Nanobody design against a Natrialbaceae DUF7344 domain-containing protein

Target sequence: MSERFIEYDTVLDLCRNRQRRIILAVLTNQQRSVPLNDLVEAVNKHDHHREDTAGSEDEISEIGLSLYHKHIPALEEASVIAYDEHRKLVEPTERFDELEPYLSTVLEADPELESPVEL

Starting nanobody: EVQLVESGGGLVQPGGSLRLSCAASGVTSDFYLMGWFRQAPGKGREFVATHIISAISRRTNYADSVKGRFTISRDNAGNSVYLQMNSLRAEDTAVYYCLFLNIYLEEDPEKYYYWGQGTQVTVSS

Modelled complex:
């Protein structure tokens, strides 16, 4: 009971960033450990709906930096993932599973996230 | 700053109808979502219905438990959404909250989403 207001606010706070919405959608669909580089590629694939992606090596590097320095820490702070830095693997936690119904509701609200978001 | 004012809640008998309203002020975006969530005593907040607002999309979405009974709509002249609730049942009893969600903002949480204060709906004989 006491956690239920917090659940949507937690999910909405995590979902305020578009790249993080893509990351969360991938994790919802895969339900397993995902390599960091696969998340980088997923963000690159799904975040560029109207721009030229042909010269995207610099963009991939920027996405990678954003994941490592911004998104992974935010997701760890919320306890929804555990990041294995040695193996470069992102593992959804039990907290992620608890929040998944709320995540799905909020993520469906983003019309630019085609469902499902695949690697 | 977006502010939300809900109204239209009340006490109604099973099988009855209510119409909820949510008026948004301070809206500067032309691409956003408004919707309704509800919370019964002792339960988590539950999705009810959403309406995407943009030049090219009027998409609506409903929870399975309310499909065919509830309809979300909007006021084209203002930033208001409505929830027409028909064939009400005891399990629809809850506080109904309006949500405003800025889909394209990359800003802090105070600009990304806003909750209303809630309006009580009680379905009881």
């Amino acid at each position: 009971m006491s956690e239920r207001f917090i659940e949507y606010d937690t999910v909405l706070d995590l979902c305020r960033n578009r790249q993080r919405r893509i990351i969360l959608a991938v994790l919802t669909n895969q339900q397993r450990s995902v390599p960091l580089n696969d998340l980088v590629e997923a963000v690159n694939k799904h975040d560029h709906h109207r721009e030229d992606t042909a010269g995207s090596e610099d963009e991939i590097s920027e996405i990678g930096l954003s994941l490592y320095h911004k998104h992974i820490p935010a997701l760890e702070e919320a306890s929804v993932i555990a990041y294995d830095e040695h193996r470069k693997l992102v593992e959804p936690t039990e907290r992620f599973d608890e929040l998944e119904p709320y995540l799905s509701t909020v993520l469906e609200a983003d019309p630019e996230l085609e469902s499902p978001v695949e690697l | 700053e977006v502010q939300l004012v809900e109204s239209g809640g009340g006490l109604v008998q099973p099988g009855g109808s209510l119409r909820l309203s949510c008026a948004a002020s301070g809206v500067t975006s032309d691409f956003y979502l408004m919707g309704w969530f509800r919370q019964a005593p002792g339960k988590g907040r539950e999705f009810v219905a959403t309406h995407i607002i943009s030049a090219i999309s009027r998409r609506t979405n409903y929870a399975d438990s309310v499909k065919g009974r509830f309809t979300i709509s909007r006021d084209n002249a203002g930033n208001s959404v409505y929830l027409q609730m028909n064939s009400l049942r005891a399990e629809d009893t809850a506080v109904y909250y309006c949500l405003f969600l800025n889909i394209y903002l990359e800003e802090d949480p105070e600009k990304y989403y806003y909750w209303g204060q809630g309006t009580q709906v009680t379905v009881s004989s």

The site combined a helical surface, including target Y8, L12, R16 and A109, with a loop bearing D110, P111 and E112. The starting nanobody covered it mainly with CDR3 and framework residues. All structures and binding effects described here were computed, and none was measured at the bench. Numbering is sequential along each chain rather than by an antibody scheme, and swaps always refer to the binder.

Candidate 1. L101R+Y104R+Y112R underperformed the start in silico. In CDR3, Y112 had lain against target L12, C15 and R16, Y104 had met target E112, and L101 had grazed target L12 and A109. No reliable pose emerged, perhaps because the added positive charges suited neither the nonpolar patch nor nearby target R16.

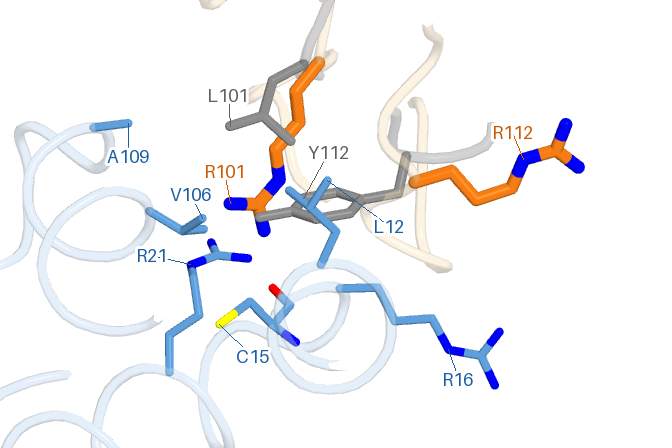
Y112R and L101R overlaid on the earlier pose near target L12, C15 and R16, with old side chains gray, new ones orange and target residues blue. These views use one predicted model apiece and draw its polar contacts as dashes; some don't hold up in repeat predictions, and the text doesn't count them.

Candidate 2. Y32N, in CDR1, was a better predicted binder and became the running best. The tyrosine had made no lasting contact, whereas asparagine rested on target A109. Binder I52 also reached target E108 and binder E106 reached target R16, although some contacts with target P111 and E112 lapsed. The smaller residue may have let the loops settle differently.

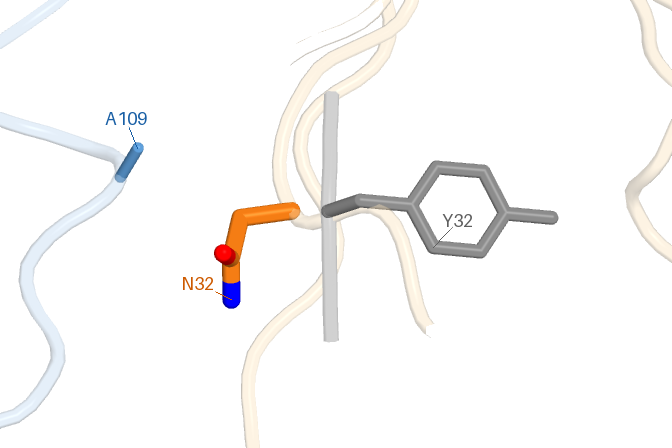
Y32N beside target A109, with the old binder overlaid on the new pose.

Candidate 3. E106Y+Y112S+Y113L underperformed badly in silico. These CDR3 swaps removed E106's salt bridge to target R21, Y113's hydrogen bond to target D9, and both aromatic rings over target L12. The model could not place the variant with confidence, and any of these losses might have contributed.

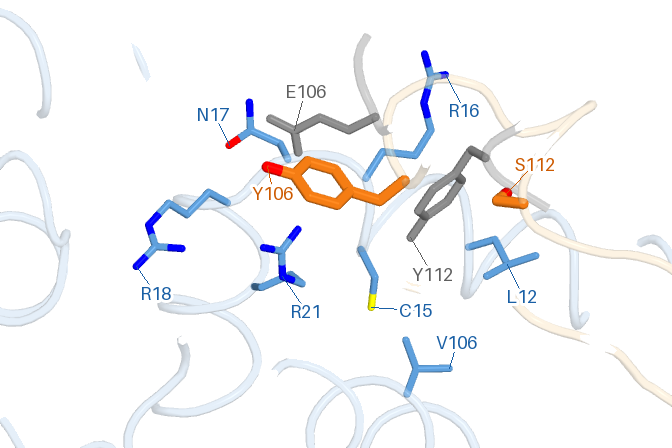
E106Y and Y112S near target L12, R16 and R21.

Candidate 4. L33R alone made a far poorer predicted binder. This CDR1 leucine had sat against target T105 and A109, and the arginine variant found no dependable pose. A long, charged side chain probably fitted poorly against these small, uncharged residues.

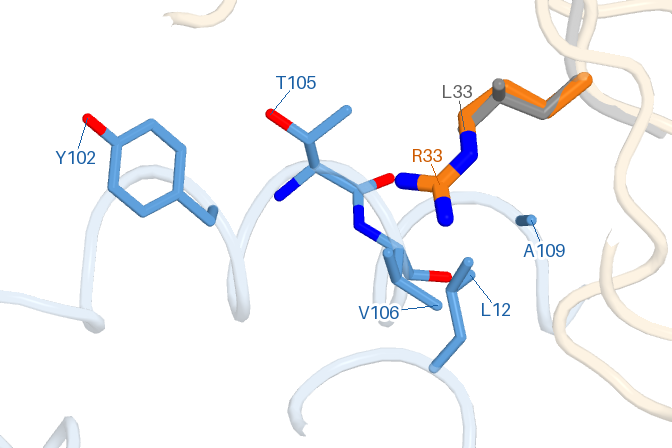
L33R overlaid on the earlier pose near target T105 and A109.

Candidate 5. T50V+S54D+L101I+Y113E fell far behind the running best in silico. In CDR2, T50 had touched target T105 and S54 target P111, while L101 and Y113 had shared target L12. The pose became uncertain. Glutamate at 113 would have faced target D9 and D13, making repulsion one plausible cause.

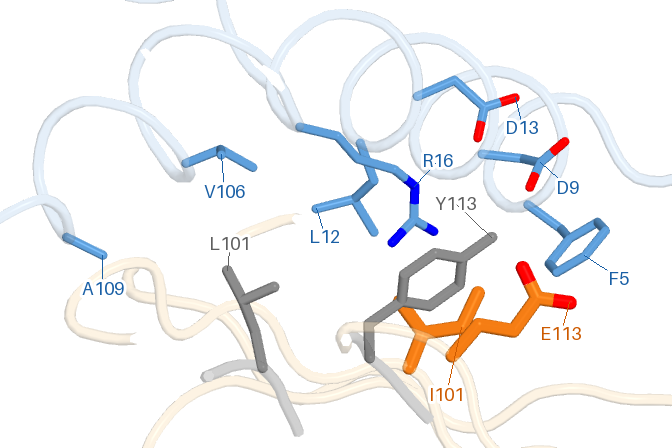
Y113E and L101I near target D9, L12 and D13.

Candidate 6. L33R+S54G+I103V+Y112K was a much poorer predicted binder. It disturbed residues that had contacted target A109, P111, D110 and L12, respectively, and yielded no trustworthy pose. L33R had already been costly alone, so little could be learned about its companions.

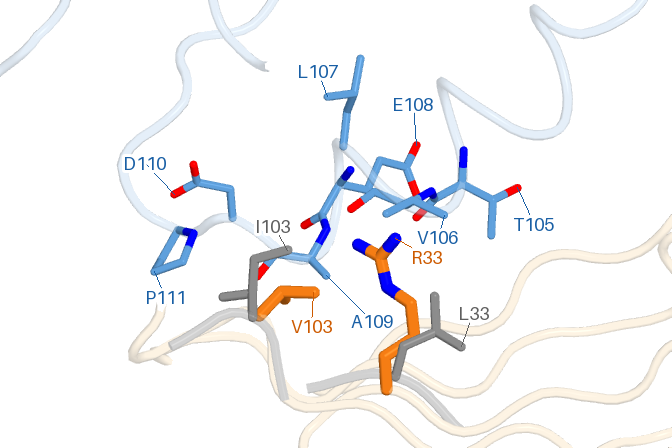
I103V and L33R overlaid on the earlier pose near target T105, A109 and D110.

Candidate 7. R59V+Y104M+Y113W underperformed in silico. R59 in CDR2 had brushed target E108, Y104 had leaned on target P111, and Y113 had hydrogen-bonded to target D9. Tryptophan kept position 113 aromatic but was bulkier and lacked the hydroxyl. With the pose unresolved, the cause remained open.

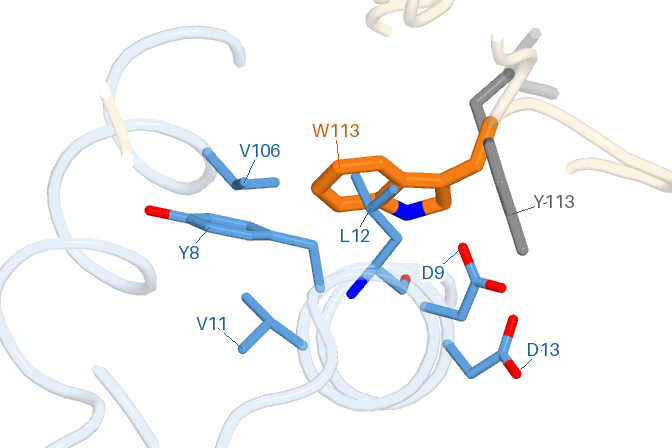
Y113W overlaid on the earlier pose near target D9, L12 and D13.

Candidate 8. With L99I+E106Y+P109E, all in CDR3, predicted binding was far poorer. L99 had touched target L12, P109 had skimmed target R16, and E106 had paired with target R21. No convincing pose formed. As in candidate 3, losing that salt bridge was a possible but unproven cause.

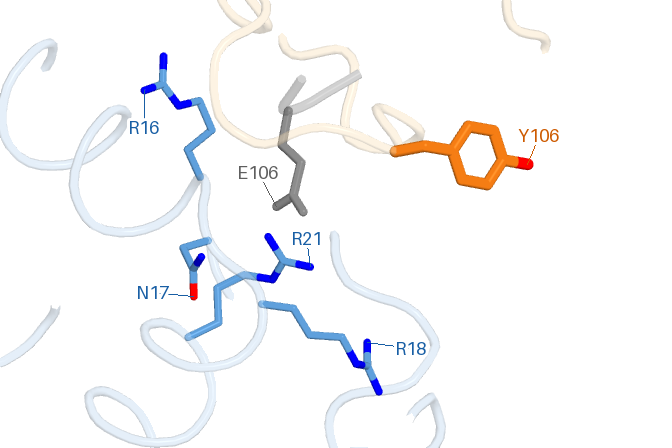
E106Y overlaid on the earlier pose near target R16, R18 and R21.

Candidate 9. I56R+I103V+K111L outperformed the running best in silico and replaced it. The pose shifted. Where CDR3's K111 had held no stable contact, leucine nestled against target C15, R16 and R21 and formed a backbone-to-backbone hydrogen bond with R16, plausibly helped by the nonpolar stems of those arginines. R56 in CDR2 extended to target E114, V103 lay on target D110 and P111, and binder S57 gained a hydrogen bond to target E108. The credit could not be divided among the swaps.

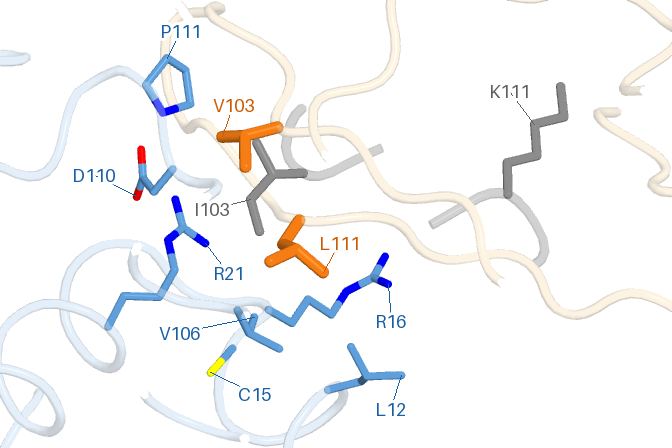
I103V and K111L near target C15, R16, R21, D110 and P111.

Candidate 10. P109G gave a better predicted binder and was carried forward. In the shifted pose, this CDR3 proline had rested on target R18 and H49. Glycine instead made a backbone hydrogen bond to target R21, although binder R56 lost one to the backbone of target L113. Removing the proline ring may have freed the loop to form the new bond.

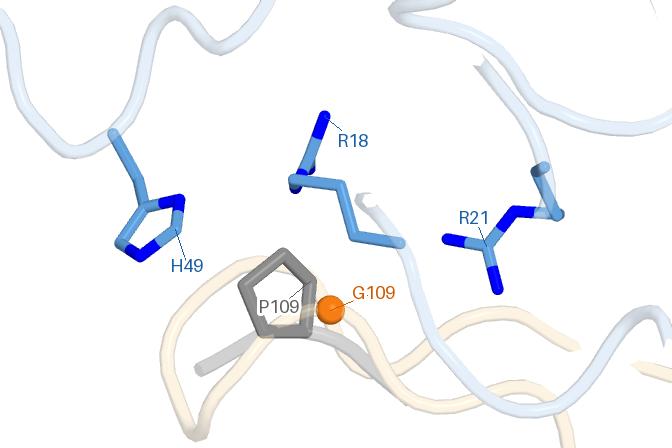
P109G near target R18, R21 and H49.

Candidate 11. S54L+R56H+E110T+L111V underperformed by a wide margin in silico. S54 and R56 had contacted target P111, while E110 and L111 had engaged target R16. Both patches changed at once, and the model settled on no firm pose. Shorter, beta-branched residues may have fitted poorly around target R16.

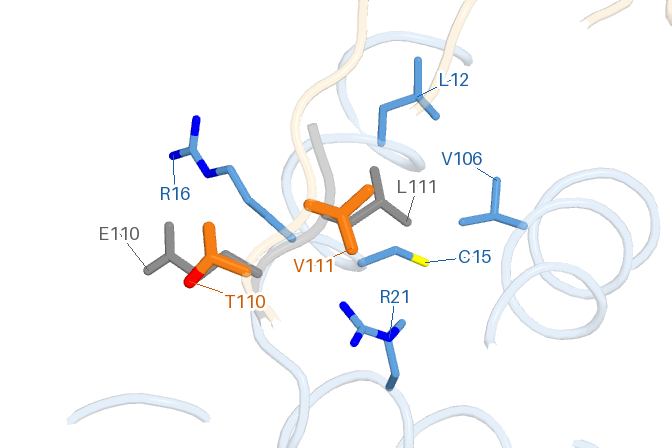
L111V and E110T near target C15, R16 and R21.

Candidate 12. I52P, in CDR2, was a poorer predicted binder. Isoleucine had pressed against target E108, but proline made no persistent contact, and binder R59 lost its salt bridge to that glutamate. A new backbone hydrogen bond from binder L105 to target H49 evidently did not compensate. Proline may have distorted the stretch presenting CDR2 to the helix.

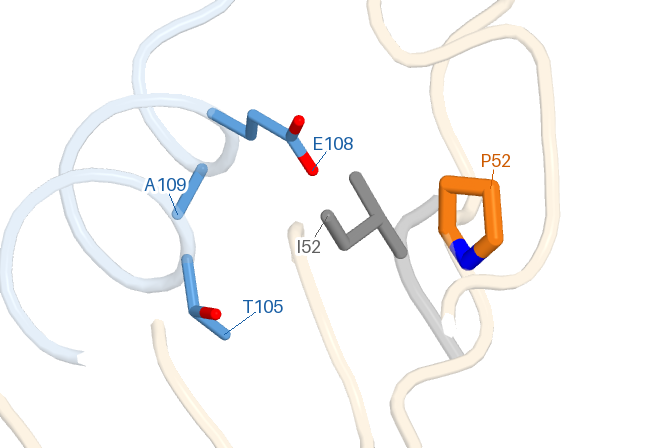
I52P near target T105, E108 and A109.

Candidate 13. L33R+R59K+Y112Q+Y113W proved a far poorer predicted binder. R33 hydrogen-bonded to the backbone of target A109, but binder N32 lost contact there. K59 kept the salt bridge to target E108, and Q112 gave up only a faint touch on target R16. W113 spread over target L12, D13 and R16 but lacked tyrosine's hydrogen bond to D13. These modest changes did not clearly explain so large a drop.

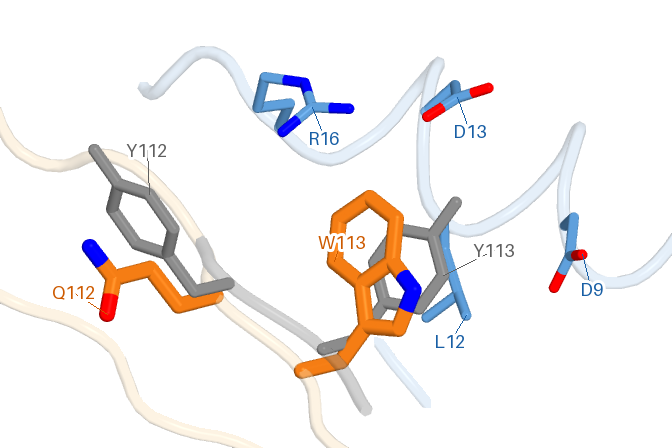
Y113W and Y112Q near target L12, D13 and R16.

Candidate 14. S54T+A55P+Y104D+G109Y outperformed in silico and became the running best. Y109 kept glycine's backbone bond to target R21, added packing on target R18 and H49, and hydrogen-bonded to H49, chemistry well suited to a ring with a polar tip. T54 reached target A109 as well as P111, P55 lightly touched P111, and position 104 stayed out of contact. Y109 seemed the likeliest contributor, but was not tested alone.

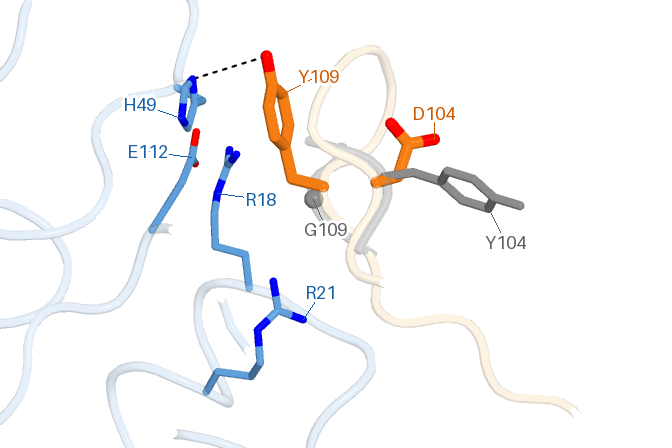
G109Y and Y104D near target R18, R21, H49 and E112.

Candidate 15. N32Y+S57N+V103N+L105T sharply underperformed in silico. N57 lost serine's hydrogen bond to target E108, N103 only grazed target R21, D110 and P111, and T105 withdrew from target P111 and E112. The restored Y32 added contact with target D110, so the losses at the other positions offered the likelier explanation.

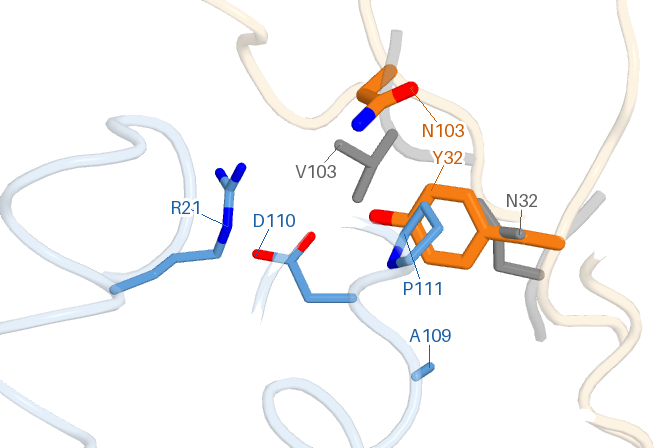
V103N and N32Y near target R21, A109, D110 and P111.

Candidate 16. L33A+R59S+L99V+Y113T was a much poorer predicted binder. Every swap shortened a contacting side chain: L33 on target A109, R59 paired with target E108, L99 on target L12, and Y113 bonded to target D13. The pose was no longer well defined, probably because too much of the interface had been pared away.

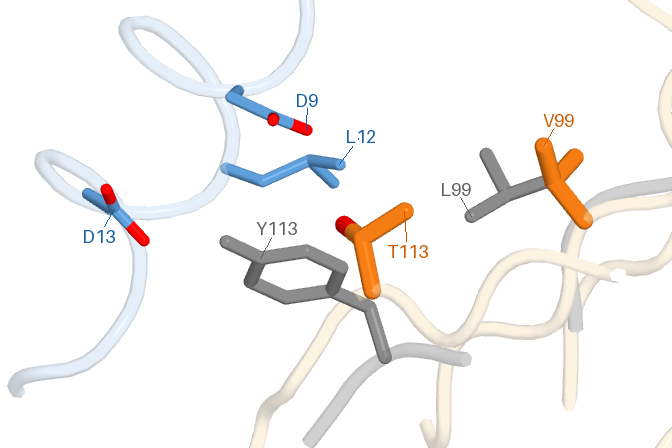
Y113T and L99V overlaid on the earlier pose near target D9, L12 and D13.

Candidate 14 was the best overall, a far better predicted binder than the start, with a confidently modelled interface. It carried Y32N+S54T+A55P+I56R+I103V+Y104D+P109Y+K111L.

Final nanobody: EVQLVESGGGLVQPGGSLRLSCAASGVTSDFNLMGWFRQAPGKGREFVATHIITPRSRRTNYADSVKGRFTISRDNAGNSVYLQMNSLRAEDTAVYYCLFLNVDLEEDYELYYYWGQGTQVTVSS

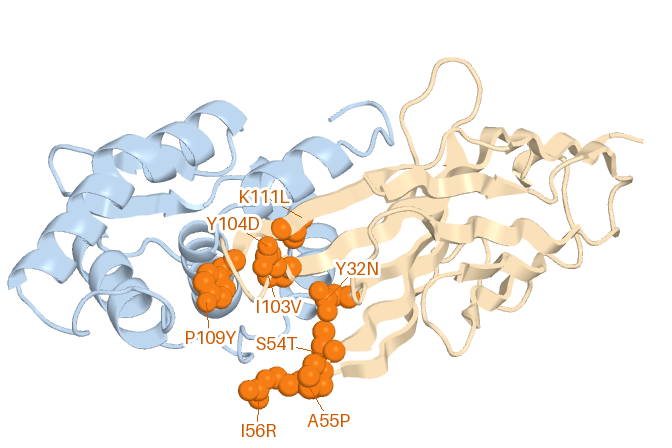
The whole final complex, with the target pale blue, the binder pale orange and side chains differing from the start as orange spheres.

The predictions favored nonpolar cover for target Y8 and L12, supplied by binder F37, L99, Y113 and W115, with the last two also hydrogen-bonding to target D13 and D9. Target C15, R16, R18, R21 and H49 suited a CDR3 offering an aromatic at 109, an acid at 110 and leucine at 111, with backbone free to hydrogen-bond. Around target A109 and P111, the model preferred asparagine at binder 32 and aliphatic residues at 33, 103 and 105. Target E108 was matched by binder I52, S57 and R59, and target E114 by binder R56.

The clearest swaps to avoid were L33R and I52P, each a poorer predicted binder on its own. The predictions also argued against replacing binder Y113 or making binder 103 and 105 polar, though that evidence came only from combined swaps.